Engineer: The target is a DUF4926 domain-containing protein from Candidatus Omnitrophota, possibly just one domain of it: MSRNVILNIGDTIKYSGECTGIIEKIRIISTGNYIEQYEYNGNGEDIVLTLRNDHGITNLWLKDTSISKIF

The starting design is a 93-residue minibinder: MSEELEEELRRLRRRLRRLRRQAMRTLRRLRRLAGEENVEVELKTGRYIYYINLKKPPDREQRRVYERLQRLAHRDGKTAKRIEEIEEELARQ

Here is the predicted structure of the unmutated complex.
């Protein structure tokens, strides 16, 4: 994997194949702390994203997940 | 004009029924795999599945089923929104 992605609150991402959503929260699993930015390099073992779109809200466990940022 | 919209509406309603059946089967499977207490779902009129969450990190199989449920809920939401748009347009005519 050659792509690094900076994930910020408010970014739109494509996840779980065809889904799109806006990052509302980024949480560190081990501490329970929320952060505003995360550098994702294909490794998200300790990160959960809360994603919102027009259709609803869901959490995404970033570990072993394929995502991409959408402009 | 309105005839095309009404036909599209009928097609979307059939699609929505199919999506919701698939989503309920997938939700039942997820509950069996991950435990009912671990799976959170909120249902809303017009957007049948509004919120889905797992309280604990999923294993590989749970993740696959969870991601499928996310896809089905996403498709459901898009379909429901398009239906609402058409219904609003027809009401203005």

How does it sit on the target?

Analyst: Every structure and outcome here comes from computation, with nothing measured in the lab. The binder's second strand pairs with a target strand around Ile57. In the following loop, binder Pro57 and Pro58 rest against target Trp61. The binder's second helix hydrogen-bonds to target Ser16, Thr58 and Asn59, and forms salt bridges with target Glu18 and Asp54.

Engineer: What does Q70R, in that helix, do?

Analyst: Computed binding goes down sharply. Binder Gln70 hydrogen-bonds to target Ser16, Thr58 and the backbone of Asn59, whereas the arginine candidate cannot be placed reliably on the target. A longer, charged side chain probably cannot fit that polar site.

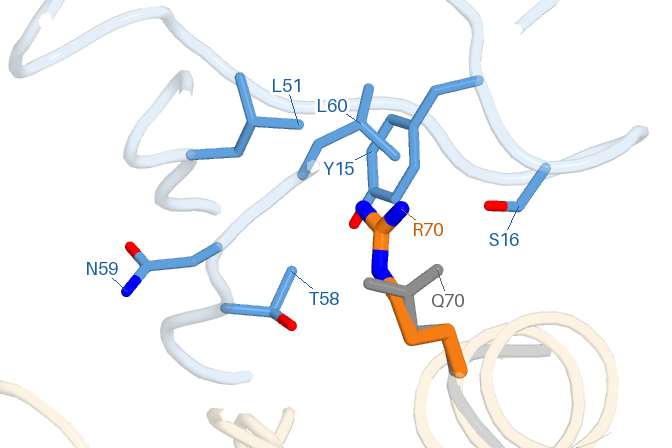
Q70R overlaid on the earlier design's pose, with the old side chain gray, the new one orange and target residues, including Ser16, Thr58 and Asn59, blue. Only one of the repeated predictions is pictured each time, with dashes for its possible hydrogen bonds; the discussion ignores those that don't recur across predictions.

Engineer: And K56M, in the binder's loop?

Analyst: This mutation is expected to enhance affinity, and the candidate becomes the working design. Lysine and methionine both only graze target Trp61, so the contacts offer no clear explanation.

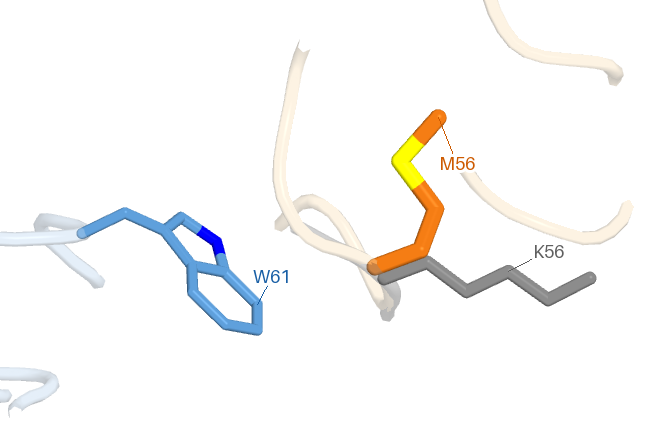
K56M beside target Trp61.

Engineer: What about H74Y, on the second helix?

Analyst: Computed binding goes up, so Tyr74 joins Met56 in the working design. Histidine lies against target Cys19, Thr20 and His55, hydrogen-bonding to the last. Tyrosine hydrogen-bonds to Thr20 instead, stays against Cys19 and His55, and reaches target Glu18 and Asn53. Binder Lys78 also meets target His55. The larger ring seems to cover this patch better while still offering a polar tip.

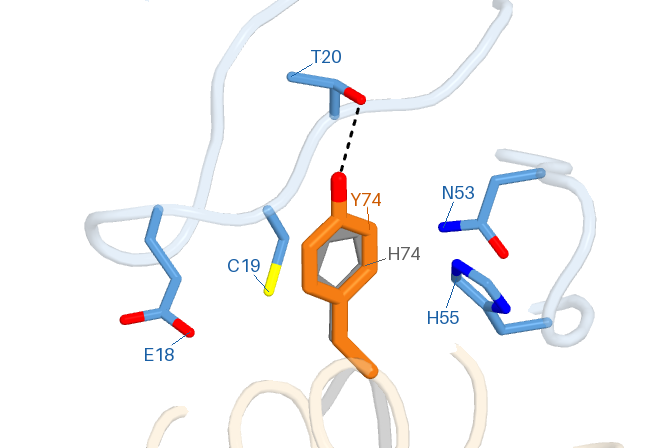
H74Y with target Glu18, Cys19, Thr20, Asn53 and His55.

Engineer: How does L54V, on the second strand, compare?

Analyst: Predicted affinity is about the same, so Leu54 stays. Either residue hydrogen-bonds to target Trp61 through its own backbone, which may be why shortening the side chain matters little. A new contact between binder Arg71 and target Glu18 brings no evident benefit.

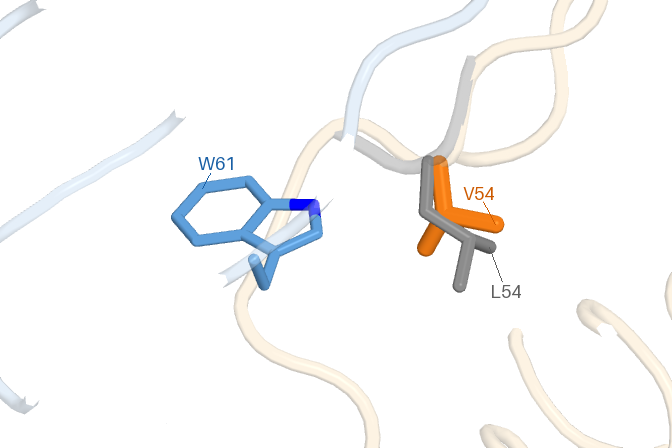
L54V near target Trp61.

Engineer: What happens with P57E in the loop?

Analyst: It is expected to reduce affinity and is not kept. Glutamate preserves proline's contact with target Trp61 and adds a salt bridge to target Lys63, while binder Tyr74 loses touch with target Glu18. Proline restricts the backbone, and an exposed charge pair may not repay the loss of that rigidity.

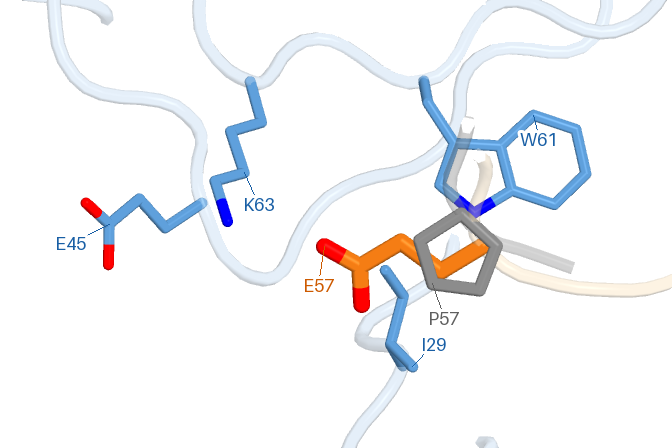
P57E with target Ile29, Glu45, Trp61 and Lys63.

Engineer: Back on the helix, what about Q70W?

Analyst: Computed binding goes down a long way. Tryptophan presses against target Tyr15, Ser16, Thr58 and Leu60 but makes none of glutamine's hydrogen bonds. Binder Tyr66 and Ile52 also lose their bonds to target Thr58, although the binder's strand gains bonds to target Asn59. The bulky ring apparently disturbs a polar network that extra surface contact cannot replace.

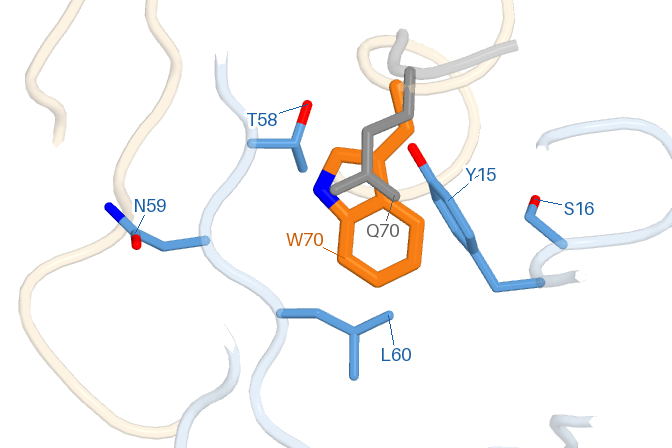
Q70W among target Tyr15, Ser16, Thr58, Asn59 and Leu60.

Engineer: And P58E, in the loop?

Analyst: A large reduction in affinity is expected. Proline rests against target Trp61, but glutamate scarcely reaches it. The strand contacts shift too: binder Tyr50 loses its side-chain contact with target Gly56 and Ile57, and some backbone bonds change partners. Proline probably both covers the aromatic ring and holds the loop in shape.

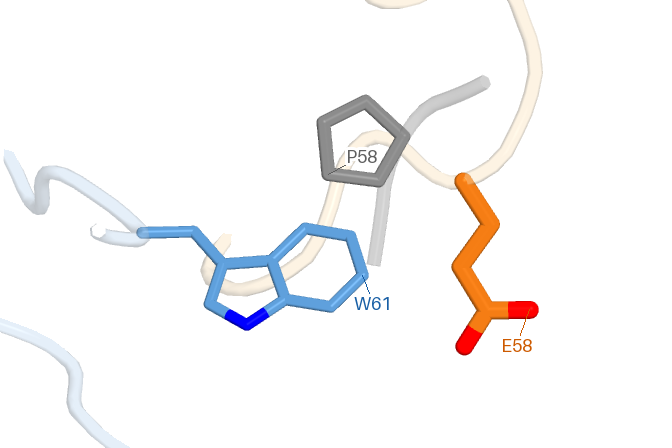
P58E beside target Trp61.

Engineer: How does the Q70H candidate fare?

Analyst: Here computed binding goes down steeply. Histidine touches target Tyr15 and keeps a hydrogen bond to Thr58, but lacks glutamine's bonds to Ser16 and the Asn59 backbone. Binder Tyr66 loses its bond to Thr58 as well. Polarity alone seems insufficient, since the rigid ring cannot place its donor and acceptor where the amide does.

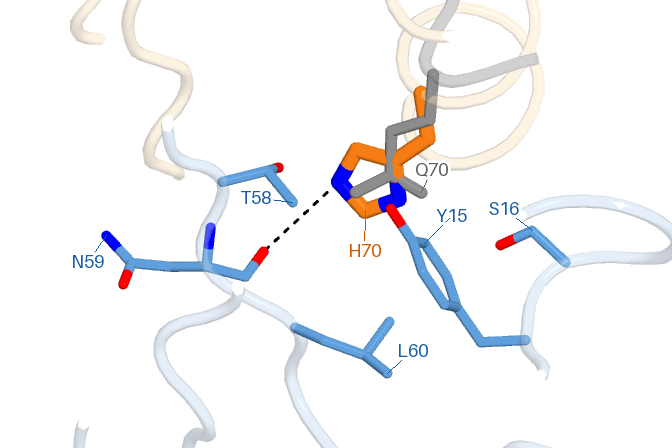
Q70H with target Tyr15, Ser16, Thr58 and Asn59.

Engineer: And Q70L?

Analyst: Leucine is expected to reduce affinity, though less severely, so Gln70 remains. It still sits against target Thr58, but its side chain cannot hydrogen-bond, and the bond from binder Tyr66 to Thr58 disappears again. Being close to glutamine in size may limit the damage.

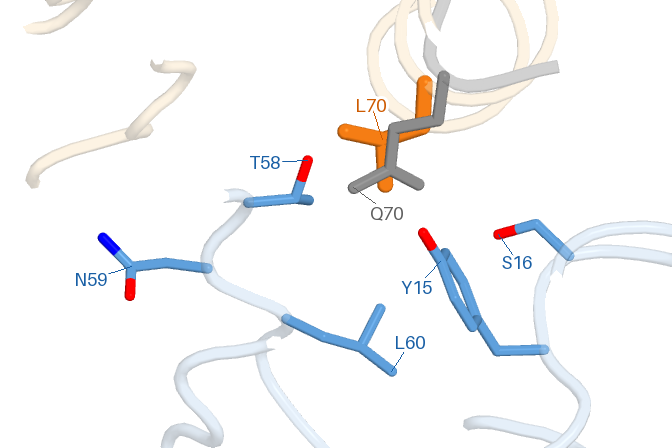
Q70L with target Ser16, Thr58, Asn59 and their neighbors.

Engineer: Next door, what does R71K do?

Analyst: Computed binding goes down, and the working design keeps Arg71. Arginine lies along target Ser16 and Cys19 and hydrogen-bonds to the Ser16 backbone. Lysine only brushes them and loses that bond, while binder Tyr74 parts from target Glu18. The charge is unchanged, so arginine's reach and broad, flat tip are probably what count.

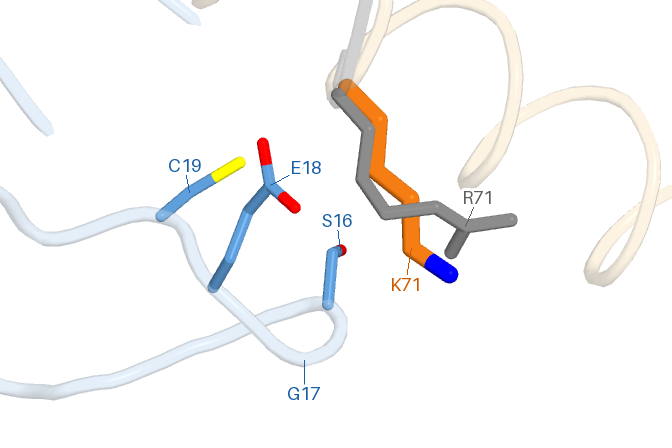
R71K beside target Ser16, Gly17, Glu18 and Cys19.

Engineer: What about Y50I, on the strand?

Analyst: Expected affinity is essentially unchanged, and Tyr50 stays. Isoleucine gives up the ring's contact with target Gly56 and Ile57 but retains the backbone pairing with Ile57. That suggests the main chain does most of the work here.

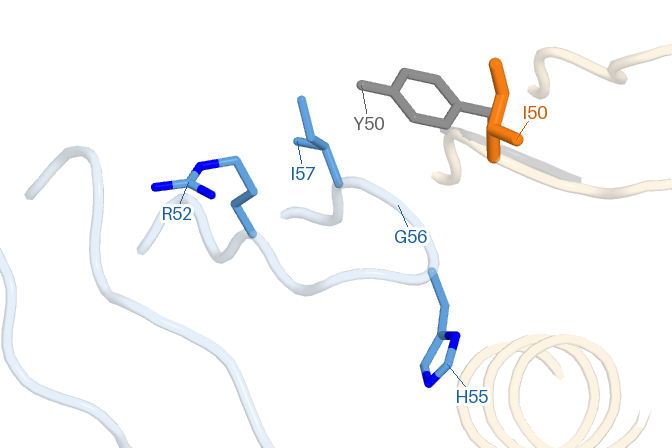
Y50I near target Arg52, His55, Gly56 and Ile57.

Engineer: And Y66I, on the helix?

Analyst: This mutation is expected to reduce affinity greatly. Tyrosine hydrogen-bonds to target Thr58 and the Asn59 backbone, and with isoleucine no dependable binding arrangement emerges. A short, branched hydrocarbon has neither the reach nor the hydroxyl for those bonds, which likely explains the loss.

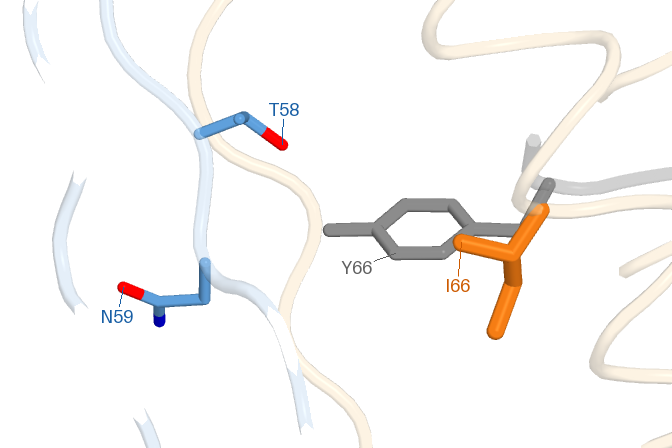
Y66I with target Thr58 and Asn59.

Engineer: Returning to the loop, how does P58V do?

Analyst: Computed binding goes down heavily. The candidate's position on the target becomes uncertain, so valine's contacts cannot be compared with proline's against target Trp61. Since a small nonpolar residue fares badly just as glutamate does, proline's ring shape and backbone constraint seem to be what is needed.

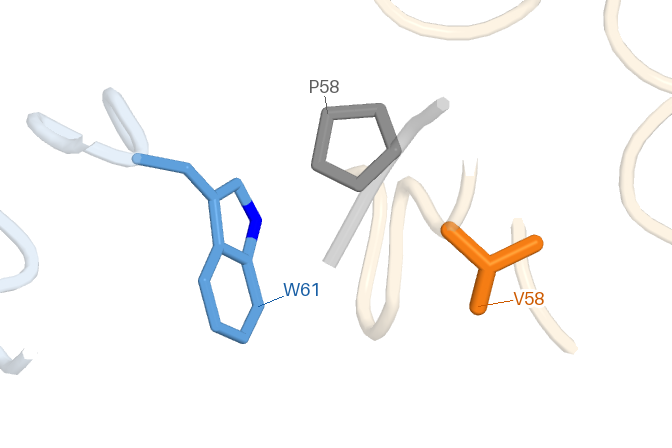
P58V superimposed on the earlier design's pose, beside target Trp61.

Engineer: What follows from Y51R, on the strand?

Analyst: The expectation is a large reduction in affinity. Binder Tyr51 lies against target Ile57, whereas the arginine candidate has no trustworthy modelled fit. An aromatic ring plausibly covers that hydrophobic side chain better than a flexible, charged residue can.

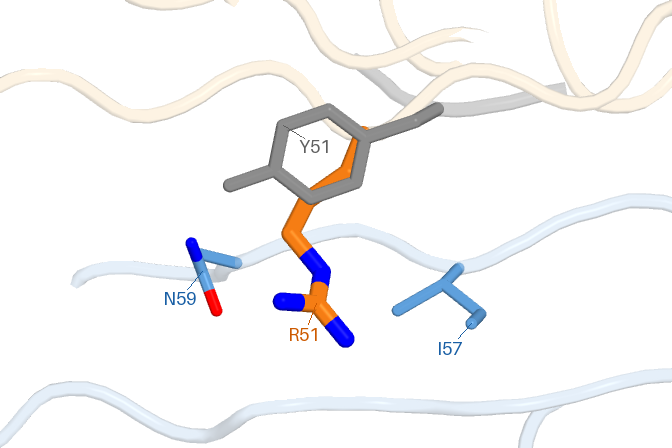
Y51R with target Ile57 and Asn59.

Engineer: And Q70Y?

Analyst: Computed binding goes far down, and Gln70 is retained. The tyrosine candidate settles into no convincing complex. Its hydroxyl can hydrogen-bond, but at the end of a long, rigid ring it is probably misplaced for glutamine's partners, target Ser16, Thr58 and Asn59.

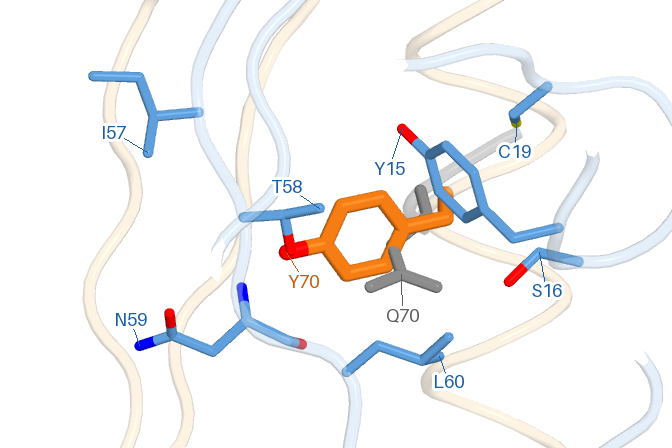
Q70Y set onto the earlier design's pose, with target Tyr15, Ser16, Thr58, Asn59 and nearby residues.

Engineer: What about N53G, on the binder's strand?

Analyst: Glycine is expected to enhance affinity, and it enters the working design. Binder Asn53 touches and hydrogen-bonds to target Asn59, which glycine hardly contacts. In exchange, the backbones of binder Ile52 and Leu54 and the side chain of Tyr66 gain bonds to Asn59. Removing the side chain may let the strands close up. The Ile52 bond also appears in poorer candidates, so it is unlikely to be the whole reason.

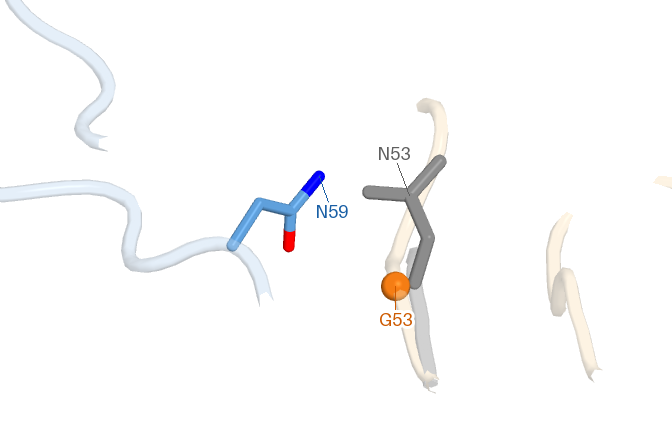
N53G beside target Asn59.

Engineer: How does Y50F compare with that design?

Analyst: Computed binding holds about level, so Tyr50 is left in place. Phenylalanine keeps both the backbone pairing and the side-chain contact with target Ile57, losing the contact with Gly56. As with isoleucine, the preserved pairing seems to be enough.

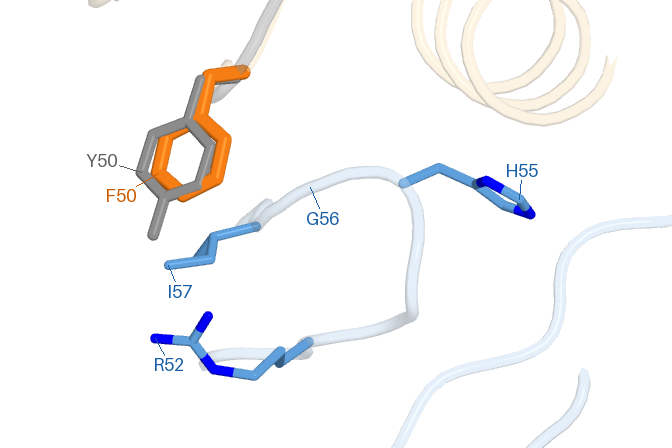
Y50F near target Arg52, His55, Gly56 and Ile57.

Engineer: And E67F, on the helix?

Analyst: It is expected to reduce affinity substantially and is not adopted. Glutamate rests against target Ser16. Phenylalanine keeps that contact, adds a backbone hydrogen bond there and reaches target Leu60 and Thr65. However, binder Gln70 loses its bond to Ser16, and binder Arg71 and Arg75 no longer lie against target Glu18. The ring may nudge the helix out of its preferred position.

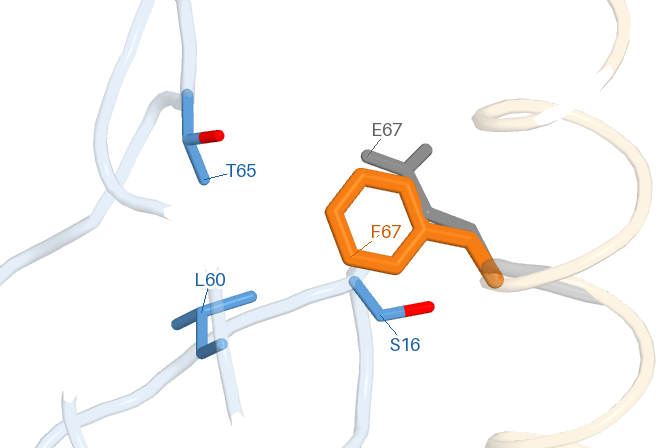
E67F with target Ser16, Leu60 and Thr65.

Engineer: Which design comes out best overall?

Analyst: The one carrying K56M+H74Y+N53G, with a confidently modelled interface and far better predicted binding than the start. Its sequence is: MSEELEEELRRLRRRLRRLRRQAMRTLRRLRRLAGEENVEVELKTGRYIYYIGLKMPPDREQRRVYERLQRLAYRDGKTAKRIEEIEEELARQ

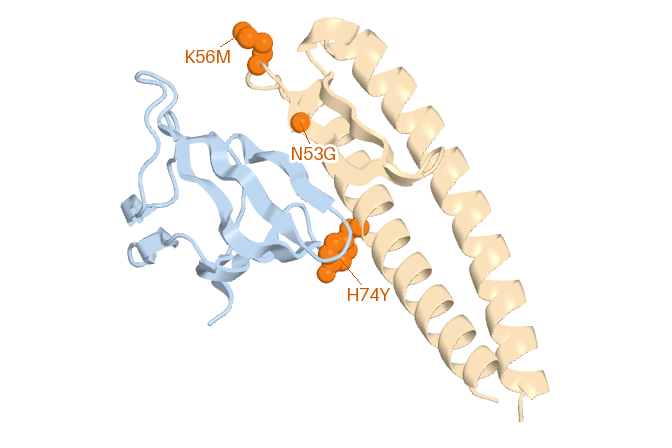
The whole final complex, with the target pale blue, the binder pale orange and the side chains that differ from the start as orange spheres.

Engineer: So what does this target want from a binder?

Analyst: The predictions favor a strand that pairs closely with the target from Ile57 to Trp61. On that binder strand, they prefer glycine at 53 and tyrosine over arginine at 51, against target Ile57. Positions 50 and 54 appear to work mainly through their backbones and tolerate the hydrophobic replacements tried. In the loop, prolines at 57 and 58 suit target Trp61, and methionine is preferred to lysine at 56 for unclear reasons.

On the binder's helix, the predictions favor precisely placed polar groups: Tyr66 and Gln70 for the site formed by target Ser16, Thr58 and Asn59, Arg71 along target Ser16 and Cys19, and the broad ring of Tyr74 reaching target Thr20. They argue against replacing Gln70 or either proline, shortening Tyr66 or Arg71, and putting a bulky ring at 67. Added contacts tend not to help computed binding when they come at the cost of that hydrogen-bond network.